The target was a DUF7878 domain-containing protein from Bacillota.

Target sequence: MKIQINYMLPRKVIAEDVLAARGIELLCEIEGILTINSESHVFFEVSEINLLELAVHLHRWRYEHSASRDFVYISIEHDEPILVFSHLNEEQWVIDSIWRKCEALQVERHELISAVEVFLVRLDADLEKQYKLKSWPDYDYEL

Starting minibinder sequence: MPPRKPLTEAQKALYREAIAEYRAIRRRYRPESQDPEDYLRQQQEIAEAKRRFRQQLREISLQ

In silico complex, binder last:
Amino acid sequence: MKIQINYMLPRKVIAEDVLAARGIELLCEIEGILTINSESHVFFEVSEINLLELAVHLHRWRYEHSASRDFVYISIEHDEPILVFSHLNEEQWVIDSIWRKCEALQVERHELISAVEVFLVRLDADLEKQYKLKSWPDYDYEL
Amino acid sequence: MPPRKPLTEAQKALYREAIAEYRAIRRRYRPESQDPEDYLRQQQEIAEAKRRFRQQLREISLQ
């Protein structure tokens, strides 16, 4: 099943010192609408998603962990998972959310990875254009 | 680009407090209701909390 991960990044002025720090403050400031579609159905559409924070977590899942583990996204603004990728086996994965608009999506691993990579490439380009922000490894935050 | 400085313990404490506050606000206004007035109140409370966090972080970073 083919899926698409889309977003809308609003034009927003962010203070230069916040941009330069590249910390949790910035992760909280870069918000937008996140949409996940399954062919003709909307699975997920939520405003005020911390797009940069999500992208940092997805980038680690995809490239540091080789998309071999389940992905569980708990945003700093929420105390429960809001987006989860679970694998049934190596090739079959499930996308789920407490905010899903339809049933959890069963997808092939390569479709999931493709959708994530497209999302990361597009958002990276938009953030570079809008804020001069650099590639994903620079936003690692730990408490 | 220079490496990011490690966070101080005071900065970490502020981050933990901010995260707890954001989560409390989001919990009060769960998306299941989708009430427009609840959404507006959530948006206002989150924005104020983020503004307060930024001010506090800036103050201790100047010390």
């Amino acid at each position: 099943m083919k899926i698409q991960i889309n977003y809308m990044l609003p034009r927003k002025v962010i203070a230069e010192d916040v941009l330069a720090a590249r910390g949790i403050e910035l992760l909280c400031e870069i918000e937008g609408i996140l949409t996940i579609n399954s062919e003709s159905h909307v699975f997920f559409e939520v405003s005020e998603i911390n797009l940069l924070e999500l992208a940092v977590h997805l980038h680690r899942w995809r490239y540091e962990h080789s998309a071999s583990r389940d992905f569980v996204y708990i945003s700093i603004e929420h105390d429960e998972p809001i987006l989860v990728f679970s694998h049934l086996n190596e090739e079959q994965w499930v996308i789920d959310s407490i905010w899903r608009k339809c049933e959890a999506l069963q997808v092939e691993r390569h479709e999931l990875i493709s959708a994530v990579e497209v999302f990361l490439v597009r958002l990276d380009a938009d953030l570079e254009k809008q804020y001069k922000l650099k590639s994903w490894p620079d936003y690692d935050y730990e408490l | 680009m220079p490496p990011r400085k490690p966070l101080t313990e005071a900065q970490k404490a502020l981050y933990r407090e901010a995260i707890a506050e954001y989560r409390a606000i989001r919990r009060r206004y769960r998306p299941e209701s989708q009430d427009p007035e609840d959404y507006l109140r959530q948006q206002q409370e989150i924005a104020e909390a983020k503004r307060r966090f930024r001010q506090q972080l800036r103050e201790i970073s100047l010390q």

All structures and effects described here came from comparing computed predictions, and none was measured.

Round 1 made the binder mutations Y15K and Y39E. Y15, in helix 1, had rested against target I24 and L143, while Y39, in helix 2, had grazed target S47 and E48. The pair was predicted to disfavor binding and was dropped. The variant could not be placed reliably on the target. Losing an aromatic ring beside hydrophobic residues or adding an acid near E48 could each have been responsible.

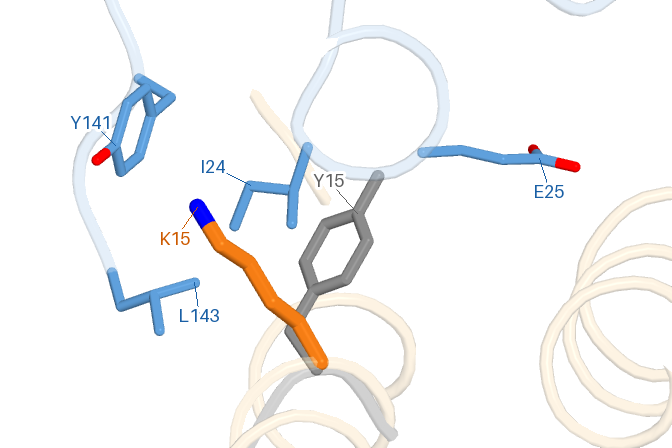
Y15K laid onto the parent's pose near target I24, E25, Y141 and L143, with the old side chain gray, the new one orange and target residues blue. Dashes in these pictures mark polar contacts in a single prediction; the text goes by what most predictions agree on, which may be fewer bonds.

Round 2 tried R23G in helix 1. The arginine had hydrogen-bonded to the backbone of target I76 and H78 and lain along E77, H78 and D79. Predicted affinity fell, so the starting sequence remained the parent. No dependable binding mode emerged, probably because glycine cannot reach that loop and also tends to destabilize helices.

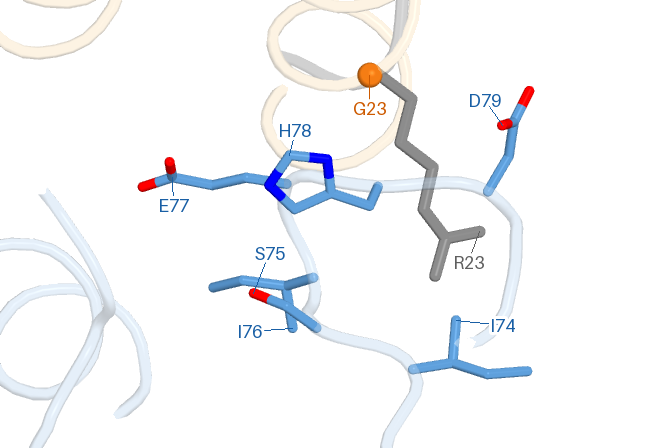
R23G laid onto the parent's pose beside target residues I74 to D79.

Round 3 introduced Q42R and Q43R in helix 2. Q42 had lacked a consistent partner, and Q43 had only brushed target E48. The result was predicted to be a better binder and became the parent sequence. R42 formed a salt bridge with E48. Elsewhere, binder R4 gained one with target D138, and binder P2 lost its backbone hydrogen bond to target R22. Extra positive charge likely suited this acidic surface, though neither mutation was tested alone.

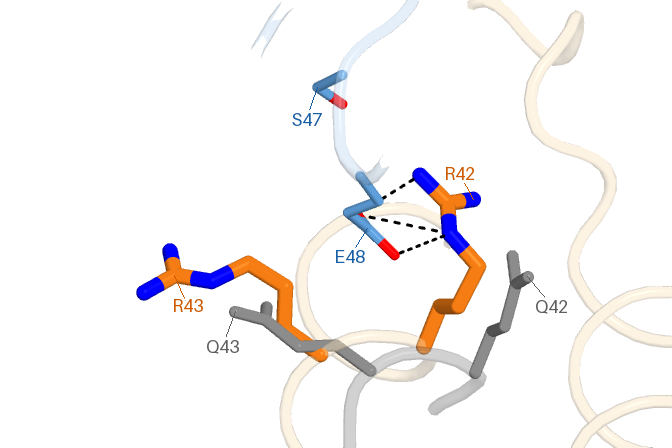
Q42R and Q43R with target S47 and E48.

Round 4 combined R26E and P31Q. R26, in helix 1, had formed salt bridges with target E48 and E77 and leaned on H78, while P31, in the following loop, had sat against target W99. Incorporating both was predicted to reduce affinity sharply, and they were discarded. The binder had no convincing placement. An acid facing E48 and E77 would be expected to repel them, although P31Q may have contributed.

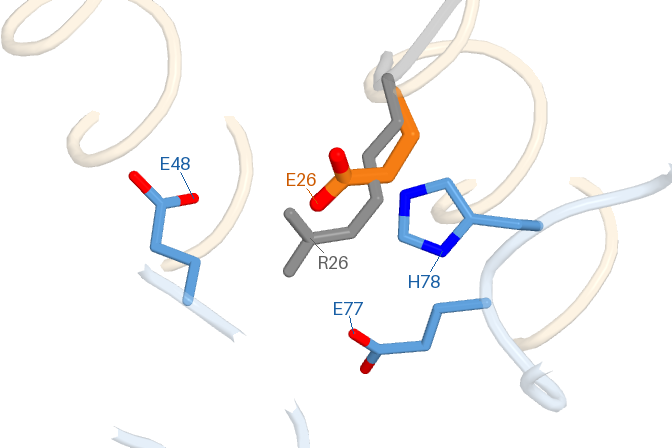
R26E laid onto the parent's pose near target E48, E77 and H78.

Round 5 tested R4K and Y15R. R4, in the N-terminal loop, had engaged the backbone and side chain of target D138, and Y15 had covered target I24, E25 and L143. In modelled binding, this was a step backward, and the parent was kept. The binder adopted a different pose, with R15 hydrogen-bonded to the backbone of target I76 and H78. K4 lay against target D140 and E142, but also near the positive R60. That repulsion, or the loss of the ring's packing, may explain the result.

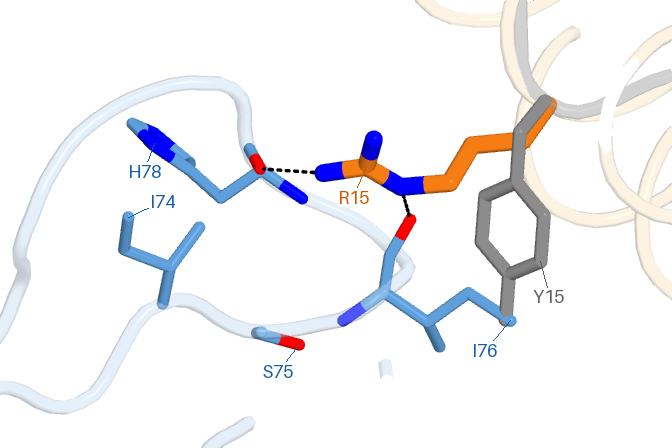
Y15R with target I74, S75, I76 and H78, the parent laid onto the variant's pose.

Round 6 made R27M in helix 1 and R54M in helix 2. R27 had been salt-bridged to target D79, and R54 to target D17 and E25. The mutations were predicted to strongly disfavor binding and were rejected. The complex became uncertain, plausibly because methionine offers a long side chain but no charge to pair with those acids.

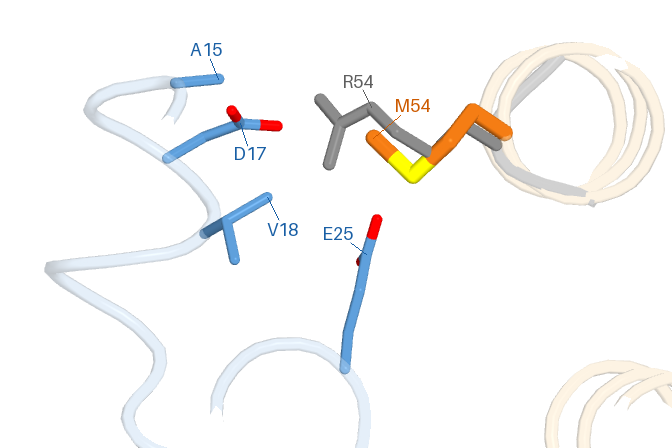
R54M laid onto the parent's pose near target A15, D17, V18 and E25.

Round 7 paired Y39N with R42K. Y39 had skimmed target S47 and E48, and R42 had bridged to E48. Predicted affinity was essentially unchanged, so the parent stayed. K42 kept the bridge, N39 made no lasting contact, and binder R4 lost its bridge to target D138. Lysine apparently supplied the charge about as well as arginine here.

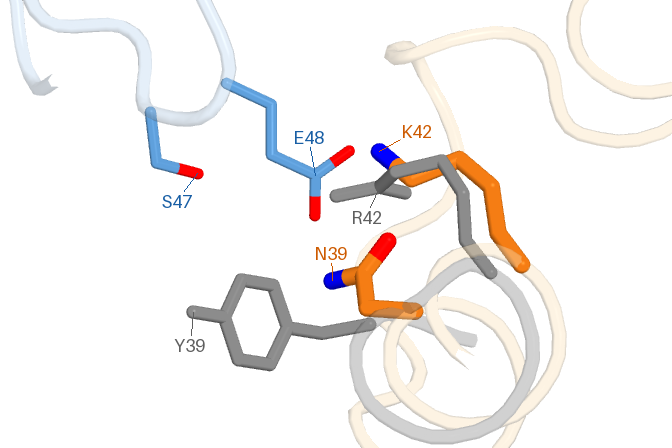
Y39N and R42K with target S47 and E48.

Round 8 tried R30V in the loop between the helices and R58Y in helix 2. R30 had formed a salt bridge with target E80, whereas R58 had scarcely reached target D17. The pair was predicted to make a much poorer binder and was set aside. No reliable pose was found. Losing the E80 bridge seemed the likelier cause, but the mutations were not separated.

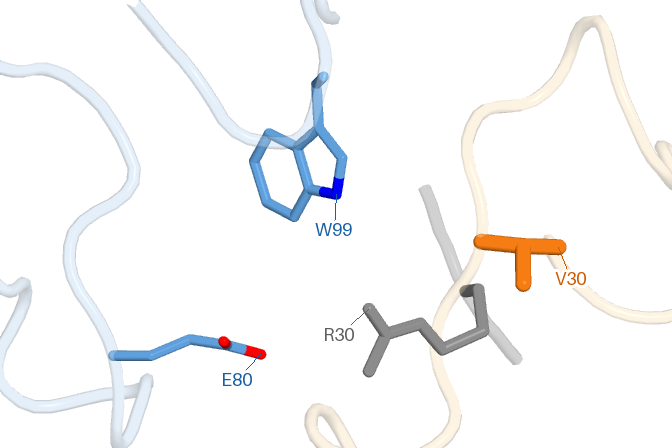
R30V with target E80 and W99.

Round 9 introduced Y15F and P31A. Y15 had contacted target I24, E25 and L143, and P31 had met target W99. Incorporating them was not expected to alter affinity appreciably, and the parent was retained. Both new residues kept those contacts, suggesting that neither the tyrosine hydroxyl nor the proline ring was essential.

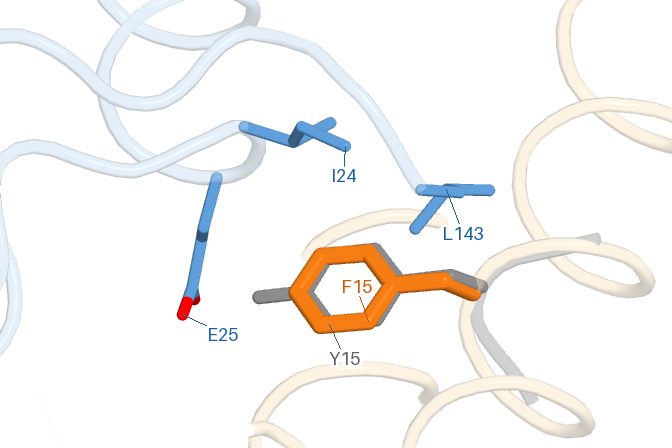
Y15F with target I24, E25 and L143.

Round 10 made R26L alone, replacing the arginine that had bridged target E48 and E77 and touched H78. For predicted binding, this was a large step backward, and it was not kept. The binder's position became uncertain. Because leucine brings no repelling charge, losing the arginine's interactions appeared sufficient to do the damage.

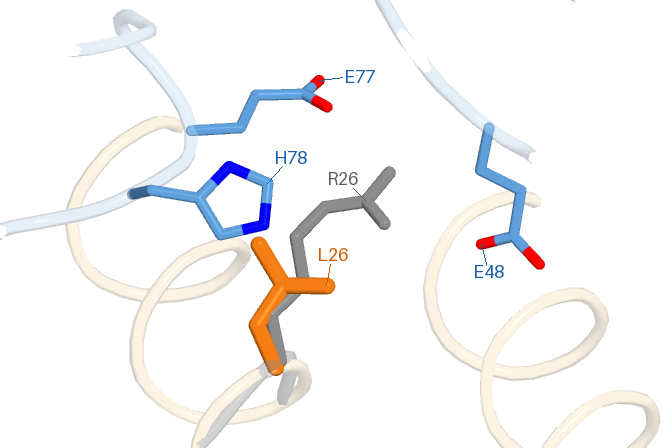
R26L laid onto the parent's pose near target E48, E77 and H78.

Round 11 combined R26L with Y22T, a turn away in helix 1. Y22 had pressed against target E77, which R26 had bridged along with E48. The pair was computed to disfavor binding heavily and was dropped. Again there was no trustworthy pose. Since R26L alone had done the same, little could be learned about Y22T.

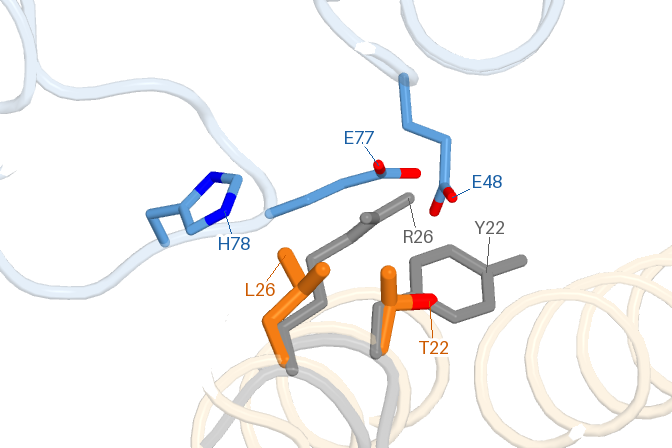
Y22T and R26L laid onto the parent's pose near target E48, E77 and H78.

Round 12 tested R28K in helix 1 and E32M in the loop. R28 had made no regular target contact, while E32 had hydrogen-bonded to target W99 and rested on it. Predicted affinity improved, and this became the parent sequence. M32 lay against W99 without the hydrogen bond, binder P31 gained contact with target V46, and binder K50 stopped packing against target C28. Methionine may have suited the nonpolar face of tryptophan better than glutamate, though R28K could have shared the credit.

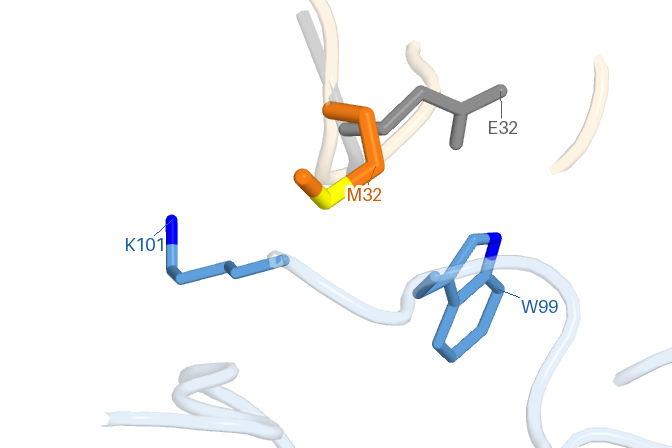
E32M with target W99 and K101.

Round 13 made L14A, at a helix 1 position with no persistent target contact. It was predicted to leave a far poorer binder and was rejected. A14 had no steady partner either, and binder P31 lost its contact with target V46. The contacts did not explain so large an effect; perhaps the leucine supported the binder's own fold.

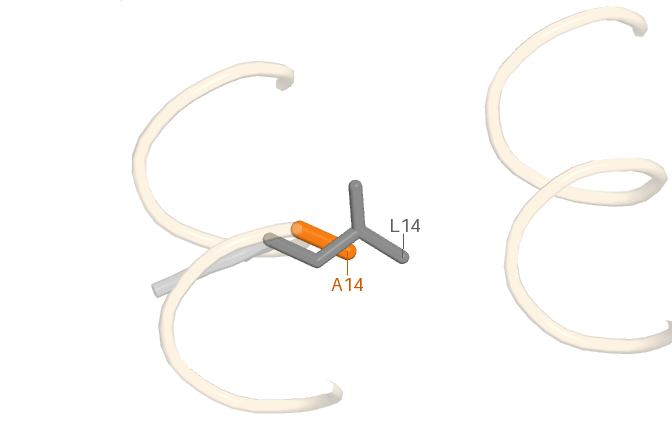
L14A, with no target residue near enough to draw.

Round 14 tried F53Y in helix 2, where the ring had lain against target E25. Adding the hydroxyl was predicted to reduce affinity, so the parent stood. The pose shifted, and Y53 touched and hydrogen-bonded to target E77. Binder R16 reached target L143 and binder K50 bridged to target E31. Binder R26 gained a hydrogen bond to target H78 but lost its bridges to E48 and E77, which probably outweighed the gains.

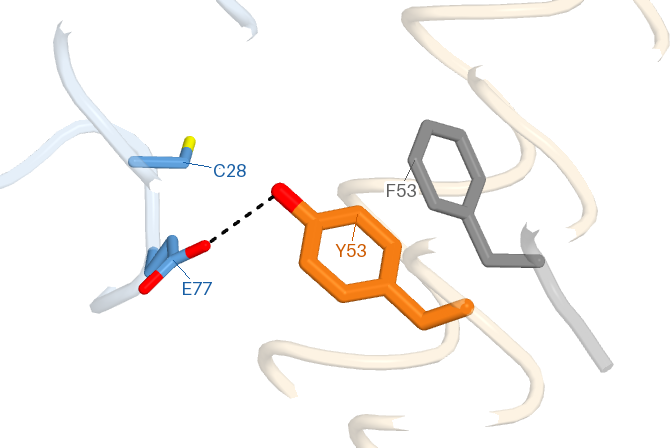
F53Y with target C28 and E77, the parent laid onto the variant's pose.

Round 15 combined R23K and R26V. R23 had held the backbone of target I76 and H78, and R26 had paired with target E48 and E77. In computed binding, this was a major setback, and both were discarded. No clear pose remained. This matched every other replacement of R26, so it left open whether lysine could serve at position 23.

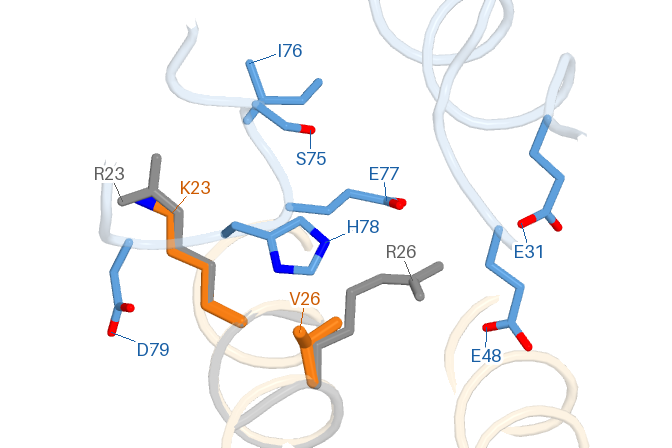
R23K and R26V laid onto the parent's pose near target E31, E48 and S75 to D79.

Round 16 made F53L, replacing the ring that had rested on target E25. The mutation was predicted to favor binding and was kept. L53 only grazed E25, while binder K50 regained its packing against target C28. The smaller side chain may have let helix 2 settle more comfortably.

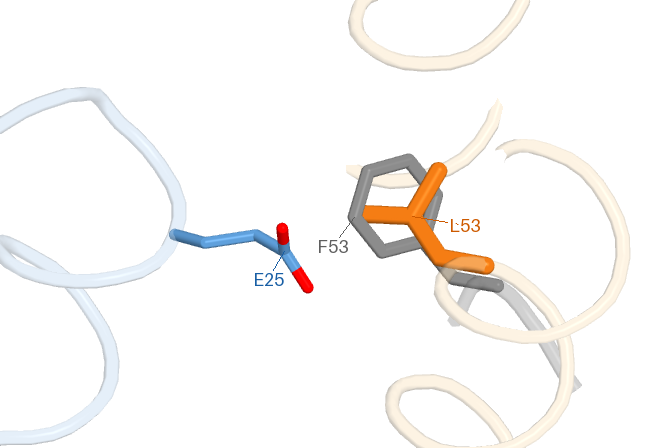
F53L with target E25.

The best design overall carried R28K, E32M, Q42R, Q43R and F53L. Its interface was modelled with confidence, and it was predicted to bind far better than the starting sequence.

Final sequence: MPPRKPLTEAQKALYREAIAEYRAIRRKYRPMSQDPEDYLRRRQEIAEAKRRLRQQLREISLQ

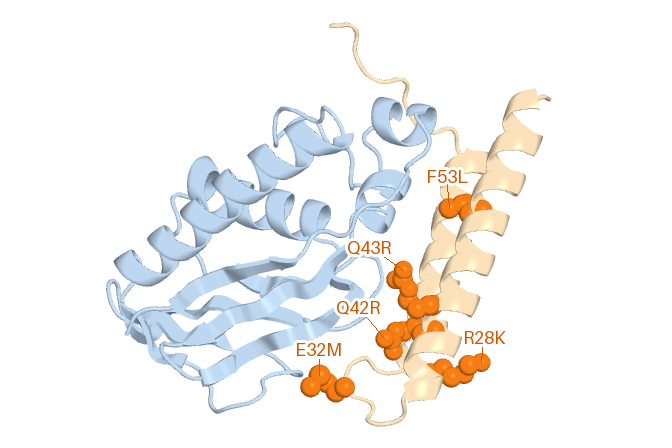
The final complex, with the target pale blue, the binder pale orange and side chains that differ from the start as orange spheres.

The predictions favored a binder that met this acidic target with positive side chains. The clearest requirements were binder R23, hydrogen-bonding to the backbone of target I76 and H78, and binder R26, bridging target E48 and E77. Around them, binder R27, R30, R43, K50 and R54 paired with target D79, E80, E31, E77 and D17/E25, respectively. Either arginine or lysine at binder position 42 could reach target E48.

Among the uncharged positions, the predictions favored an aromatic ring at 15 against target I24 and L143, proline or alanine at 31 beside target W99, and leucine at 14 and 53. Methionine at 32, tested only with R28K, also fitted against W99. They argued against replacing R23 or R26, shrinking L14 to alanine or putting tyrosine at 53. On the weaker evidence of paired mutations, they also discouraged a positive charge at 15 and neutral replacements for the binder's arginines at 27, 30 and 54.